Student: How does a small protein grip a surface that mixes acidic side chains, aromatic rings and an exposed strand edge? That is the problem on D-glycero-beta-D-manno-heptose 1,7-bisphosphate 7-phosphatase from an uncultured Shewanella species.

The target sequence is MDRAVFLDRDGVINKDHGYVYQVDDFEYIEGVFDACLSLKAMGFKLAVVTNQSGIARGLYTEDDFHQLTEWMDWNFADKGVDLDGIYYCPHHETAGLGEYQCECECRKPKAGMFKTASQFLNLDLSSSVMVGDKRDDMLAAQTAGIPIRILVRTGKTVTEEAIAASTVVLDSIANVPDYLASLE

The starting minibinder is MDYAYLEDEDGDPVAPGYLEDDVDLLRDALAAAPRRFFRIYIIENYSANAGDDDPASPSYVGVYRRPRRRR

Predicted starting complex, target first:
Amino acid sequence: MDRAVFLDRDGVINKDHGYVYQVDDFEYIEGVFDACLSLKAMGFKLAVVTNQSGIARGLYTEDDFHQLTEWMDWNFADKGVDLDGIYYCPHHETAGLGEYQCECECRKPKAGMFKTASQFLNLDLSSSVMVGDKRDDMLAAQTAGIPIRILVRTGKTVTEEAIAASTVVLDSIANVPDYLASLE
Amino acid sequence: MDYAYLEDEDGDPVAPGYLEDDVDLLRDALAAAPRRFFRIYIIENYSANAGDDDPASPSYVGVYRRPRRRR
Repeated sequence: MDRAVFLDRDGVINKDHGYVYQVDDFEYIEGVFDACLSLKAMGFKLAVVTNQSGIARGLYTEDDFHQLTEWMDWNFADKGVDLDGIYYCPHHETAGLGEYQCECECRKPKAGMFKTASQFLNLDLSSSVMVGDKRDDMLAAQTAGIPIRILVRTGKTVTEEAIAASTVVLDSIANVPDYLASLE
Repeated sequence: MDYAYLEDEDGDPVAPGYLEDDVDLLRDALAAAPRRFFRIYIIENYSANAGDDDPASPSYVGVYRRPRRRR
């Protein structure tokens, strides 16, 4: 079984401008490509896990998300980074349109995306890492049995609840490779 | 007890039904598919007592993975 670094998208990979669904609004966090290259070199699989409730709310379509995601993946490929999978939740329990309004198991703080990635990528979650910017990222990872839960300052304002659910706070994803190397 | 059901972006089945029994089959189906996007339906607490009325879970995990170029 492999180990992974799970990455939130908004606030970790890109700046959280709110409901980012277009290339023109997608601004990478400084150092994200180099950080991901380093994590792959350390032997981690990389899995993105992202809540996309803008789809449920009707602010953009699943196809809009698909087009942006393909564009992002090509950018990573151009930098030599193979993202092992990108997992998303298009649902919302109360603020959803049609089939997207449901009580699902995938929306963080639930662990469904982590469980799915673990099964399809053959991951040992007890040897894995989560990088997120919110309480729900930390709680979802904790529920999934992920022991290293990194809260970054590049997204939402860091709250006491997010800190309490995390195992460490770092300034950004750019600091994650050196931090993980220090634990070896 | 939890089962996965896999569709491509057009809503067509990619792998045979409920595949808890062989995760390697699910991985192979996903890797071999010519599509980039998939819906993975999680069916919690699947029971043989449900018979053929196993309701489709309204929730799925959406998945993107890079298409295989080398053929």

Tutor: All structures and binding effects here are computed estimates, still needing experimental confirmation. Initially, the binder's fourth strand pairs with the target backbone at I86 and Y88. Its helix covers target Q119 and F120, while its arginines meet target E62, E70, D73 and D82. Each design is compared with the template, the best binder so far.

Student: Suppose we introduce L26N+F37H+I40P into the binder. What happens to binding?

Tutor: Predicted binding decreases sharply, with no reliable pose. In the template, L26 and I40 cover target F120, and F37 rests on target H66 and T69. Polar replacements probably weaken that packing, and proline may disrupt the strand.

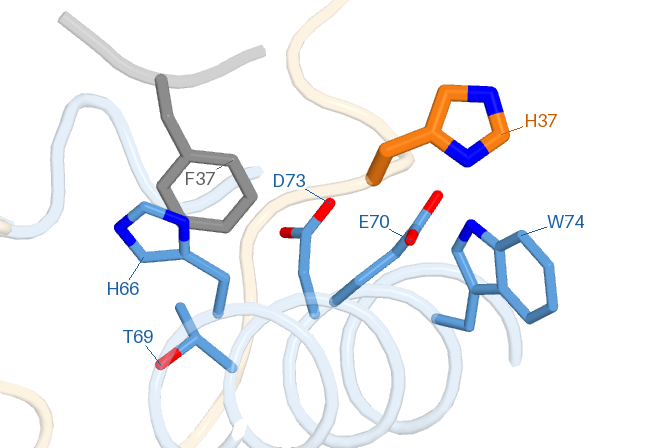
F37H overlaid on the template's pose near target H66 and T69, with the old side chain gray, the new orange and target residues blue. Dashes in these pictures mark polar contacts in a single prediction; some don't hold up in repeat predictions, and the text doesn't count them.

Student: Which way does F37M+P58G+V61Q shift affinity?

Tutor: Steeply downward in the prediction, and the binder's placement becomes uncertain. Strand residue V61 normally touches target Y87, M113 and T116, a largely nonpolar patch that may suit glutamine poorly. F37's ring also goes, as does loop residue P58 against target C102.

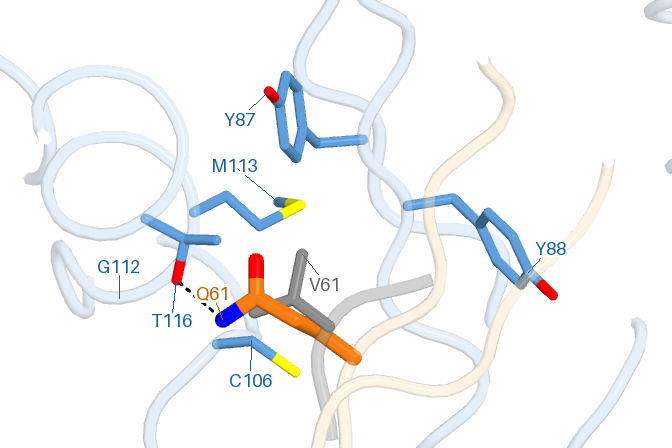
V61Q near target Y87, M113 and T116.

Student: Is L30M+V61L+R66K harmful or helpful?

Tutor: Harmful, as modelled. Helix residue M30 gains packing on target F120, but L61 trades target Y87 for C106. Loop residue K66 keeps the salt bridges to target D73 and D82, yet loses A77 and the hydrogen bond to V81's backbone. The losses may outweigh the gains.

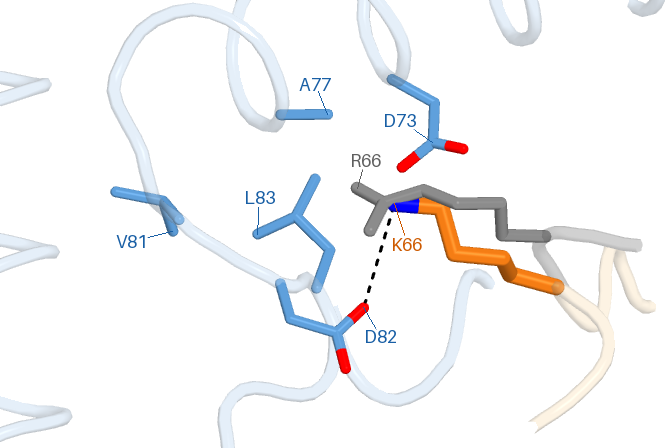
R66K near target D73, V81 and D82.

Student: What happens with R36A+A56S+S59P?

Tutor: Predicted binding increases, making this the template. Among these loop positions, A36 gives up a salt bridge to target E70, and S56 makes no lasting contact. P59 still touches target C104, and V61 now reaches target C106. Proline may steady the loop, though its effect isn't isolated.

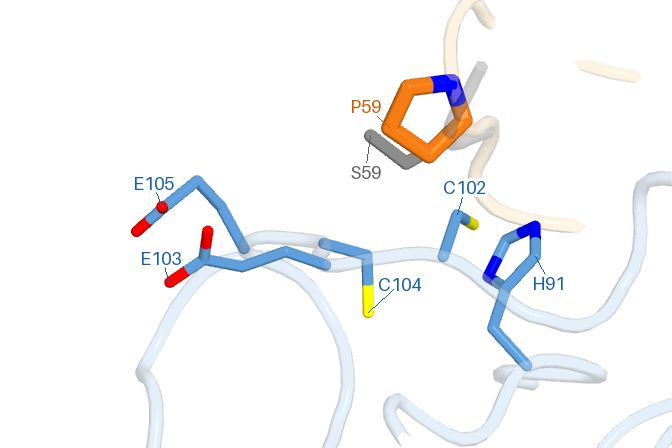
S59P near target C102 and C104.

Student: Where does I40V+P59S+Y60L take affinity?

Tutor: Far downward, with no convincing complex predicted. Loop residue Y60 hydrogen-bonds to target E62 and lies against P90, and leucine lacks both its hydroxyl and its ring. Shortening I40 and removing P59 could add to the damage.

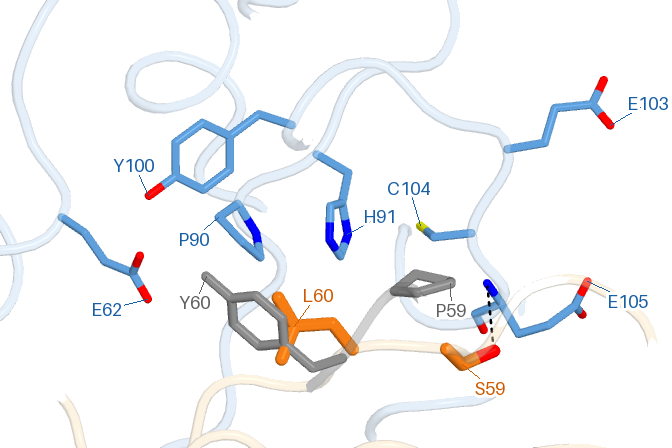
Y60L and P59S near target E62, P90 and C104.

Student: Does E9L+R27K+R39P help or harm?

Tutor: It harms predicted binding badly, leaving no dependable pose. E9 only grazes the target, but helix residue R27 hydrogen-bonds to target Q119's backbone, and R39 pairs with target E62. Proline removes that positive charge and a backbone NH from a strand, so both pairing and fold may suffer.

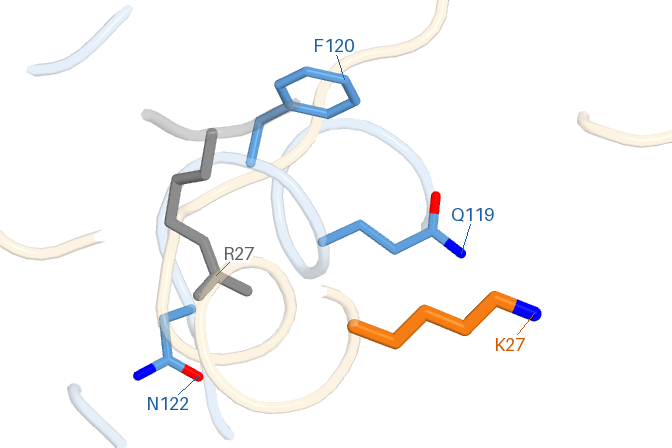
R27K overlaid on the template's pose near target Q119, F120 and N122.

Student: What if we introduce E20L+G62M+R66N?

Tutor: Computed binding decreases greatly, and the pose is unresolved. E20 is peripheral, whereas G62 pairs backbone to backbone with target Y88, where a side chain may crowd the fit. Asparagine is also too short and neutral to replace R66's bridges to target D73 and D82.

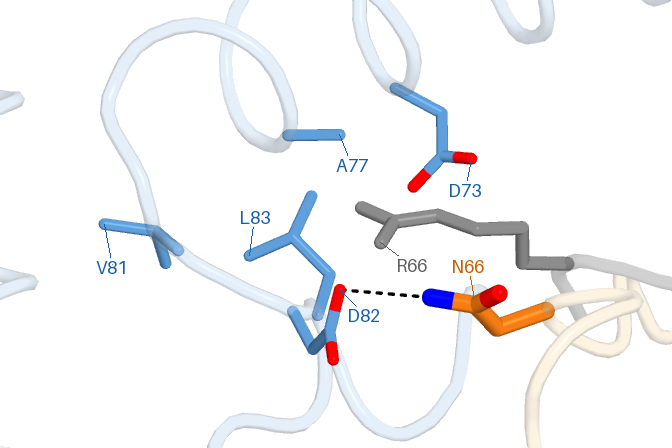
R66N near target D73 and D82.

Student: Which direction for D2L+F37L+R65Y?

Tutor: Downward; affinity likely drops a long way, with no trustworthy pose. D2 can no longer pair with target K115, and leucine may not match F37's flat coverage of target H66, T69 and E70. R65 hardly meets target D84, so its contacts explain little.

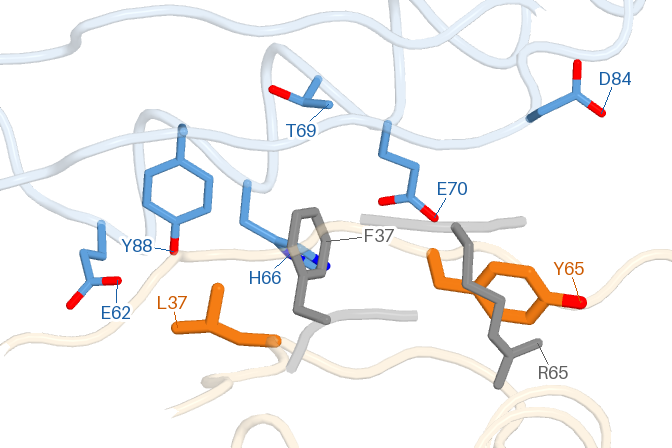
F37L and R65Y near target H66, T69 and D84.

Student: Is R27Y+F37Y+R39H helpful or harmful?

Tutor: Very harmful in the prediction, which cannot place the binder confidently. Tyrosine may not reproduce R27's fit against target Q119, F120 and N122. Shorter, mostly neutral histidine is a poor substitute for R39 opposite target E62, and position 37 must accommodate an added hydroxyl.

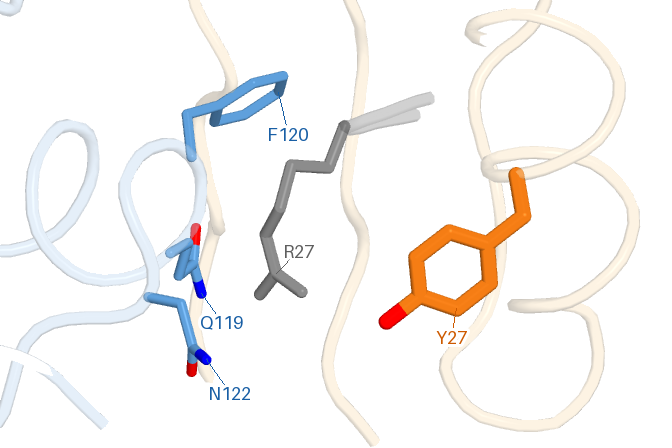
R27Y overlaid on the template's pose near target Q119, F120 and N122.

Student: What does V23L+V63I+R69S do to binding?

Tutor: Binding is predicted to increase, and this becomes the template. Helix residue L23 still meets target Q119, and strand residue I63 still meets target Y87. Position 69 stays clear, while I40 loses target T116. Slightly larger side chains may fit more snugly, but the contacts don't establish why.

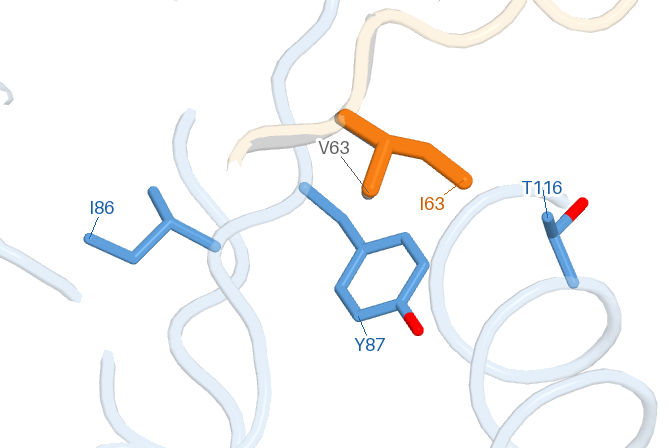
V63I near target I86, Y87 and T116.

Student: How does I42M+G62V+R66Q shift affinity?

Tutor: Strongly downward, as computed. M42 and I40 gain packing on target T116, and V62 keeps its backbone bond to target Y88 while adding side-chain contact. However, Q66 loses both salt bridges and merely brushes target D73. Extra packing apparently cannot replace that charge pairing, though V62 could also introduce strain.

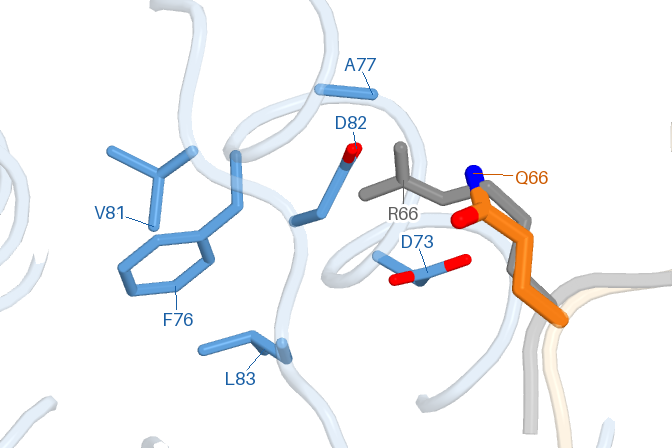
R66Q near target D73 and D82.

Student: Would L23W+F37M+R66K harm or help?

Tutor: Harm, by the prediction. W23 stays on target Q119, but M37 exchanges target T69 and E70 for Y88, and R27 loses target N122. K66 bridges only target D73. Arginine's broad guanidinium group probably spans this acidic site better than lysine's single amino group.

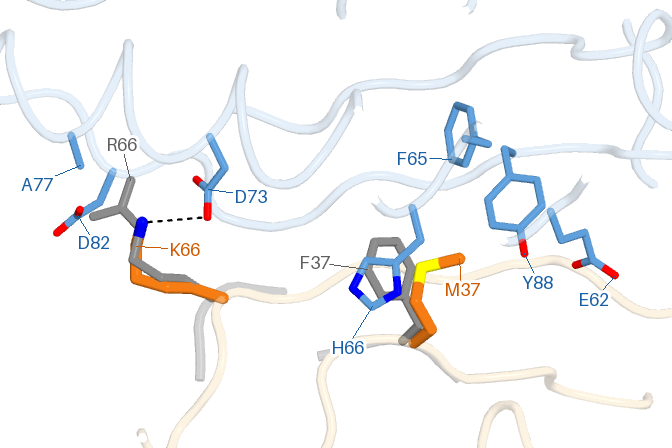
R66K and F37M near target H66, D73, D82 and Y88.

Student: What happens if we introduce L26Y+F37Y+S56K?

Tutor: Modelled binding decreases. Y26 still covers target F120, and K56 finds no steady partner. Y37 gains a hydrogen bond to target H66's backbone but loses T69, while R66 gains one to target D73's backbone. New hydrogen bonds need not repay the cost of shedding water, although the cause here is unclear.

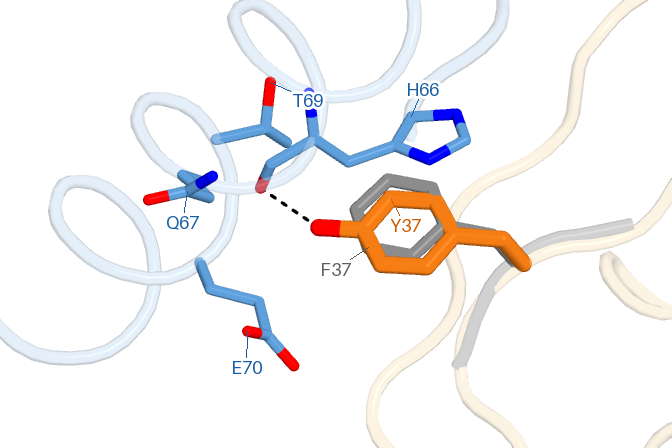
F37Y near target H66, T69 and E70.

Student: Which way does affinity move with Y60S+Y64F+R66K?

Tutor: Sharply downward in the model, with no settled pose. Serine removes Y60's ring from target E62 and P90. Phenylalanine keeps Y64's ring but lacks the hydroxyl that bonds to target D73. With R66 replaced too, both binder partners of D73 change, plausibly compounding the loss.

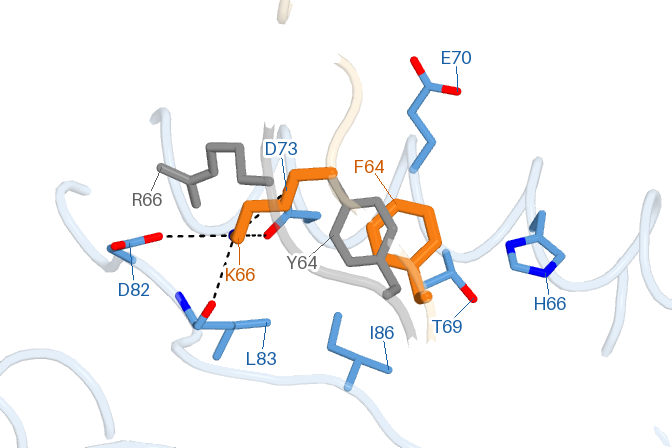
Y64F and R66K near target T69, D73 and D82.

Student: Is L23E+R27K+A36P harmful or helpful?

Tutor: Harmful to the predicted complex. E23 leaves target Q119, and K27 loses all of arginine's contacts with target Q119, F120 and N122. P36, like alanine, only skims target E70. The helix's loosened grip is the likely cause, suggesting that positive charge alone is insufficient at 27.

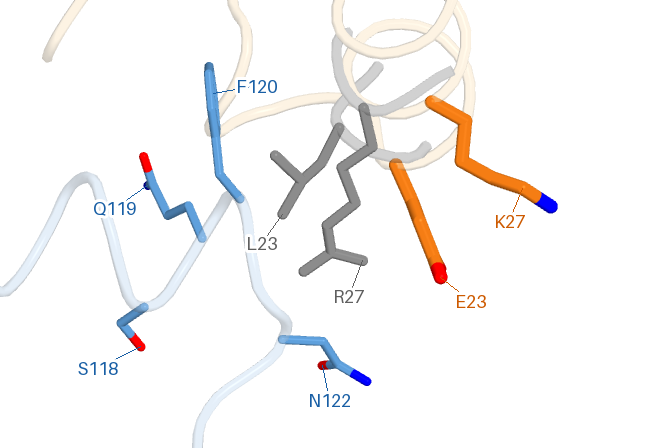
R27K and L23E near target Q119, F120 and N122.

Student: What becomes of binding with Y64R+R70L+R71Y?

Tutor: Predicted binding falls steeply, and no pose is convincing. Y64 packs against target T69, E70, D73 and I86, and flexible arginine may fill that space poorly despite the nearby acids. In the binder's tail, R70's salt bridge to target E70 also goes, while R71 has little contact to lose.

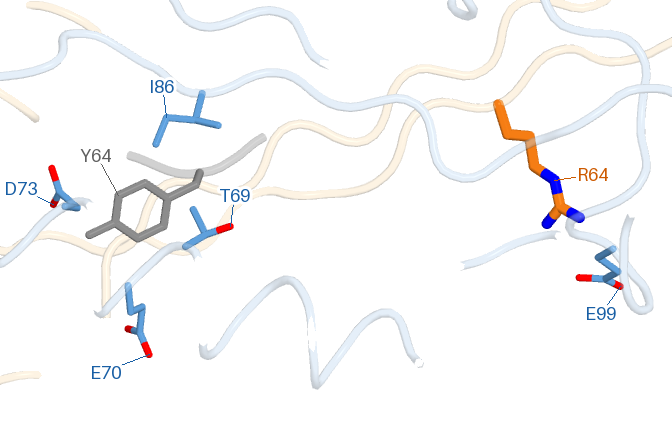
Y64R overlaid on the template's pose near target T69, E70, D73 and I86.

Student: In which direction does P58Y+V61I+R70L shift affinity?

Tutor: Upward; affinity likely rises, so these substitutions are kept. I61 retains target Y87, C106 and T116 and adds G112 and M113, while I42 gains T116. Y58 makes no steady contact. L70 stays on target W74 without the salt bridge, and R66 loses some contacts but keeps both bridges. Fuller packing at 61 is the plausible gain. R70L's presence here also points toward Y64R in the previous design's decline.

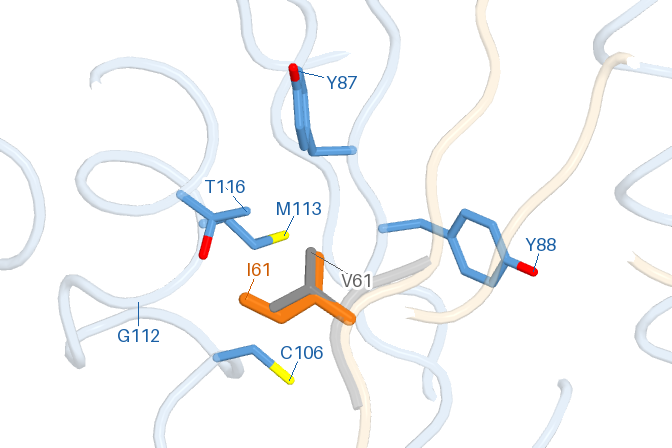
V61I near target Y87, C106, G112, M113 and T116.

Student: Which design is best overall?

Tutor: That one, predicted to bind far better than the start, with a confidently modelled interface. It carries V23L+R36A+A56S+P58Y+S59P+V61I+V63I+R69S+R70L.

Its sequence is MDYAYLEDEDGDPVAPGYLEDDLDLLRDALAAAPRAFFRIYIIENYSANAGDDDPSSYPYIGIYRRPRSLR

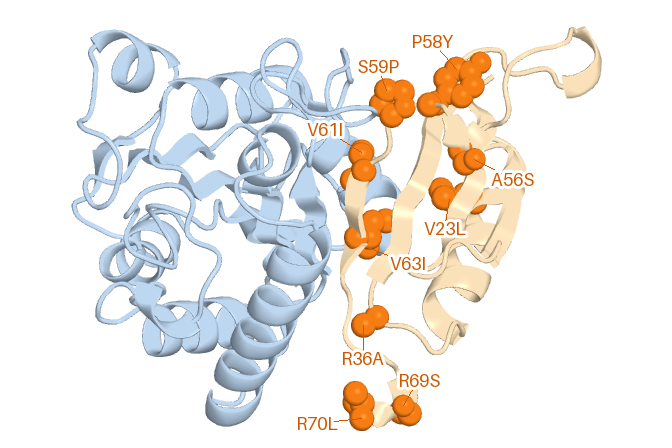
The final complex, with the target pale blue, the binder pale orange and side chains that differ from the start as orange spheres.

Student: So what does this target want from a binder?

Tutor: Substitutions come in groups, so individual preferences are inferences. The predictions favor a strand paired with target I86 and Y88, keeping glycine at binder position 62. Beside it, isoleucines at 61 and 63 cover target Y87, with 61 reaching toward M113 and T116, and P59 rests on target C102 and C104.

They favor binder rings at F37, Y60 and Y64, the tyrosines hydrogen-bonding to target E62 and D73. Arginine is preferred at 39 for target E62, at 66 for target D73 and D82, and at 27 for target Q119's backbone. Binder leucines at 23, 26 and 30, with I40, suit the target's Q119 and F120 patch.

They disfavor polar residues at those aliphatic positions, proline in the strands, and replacing those three rings or three arginines, even with close relatives. The binder's salt bridges to target E70, by contrast, appear dispensable.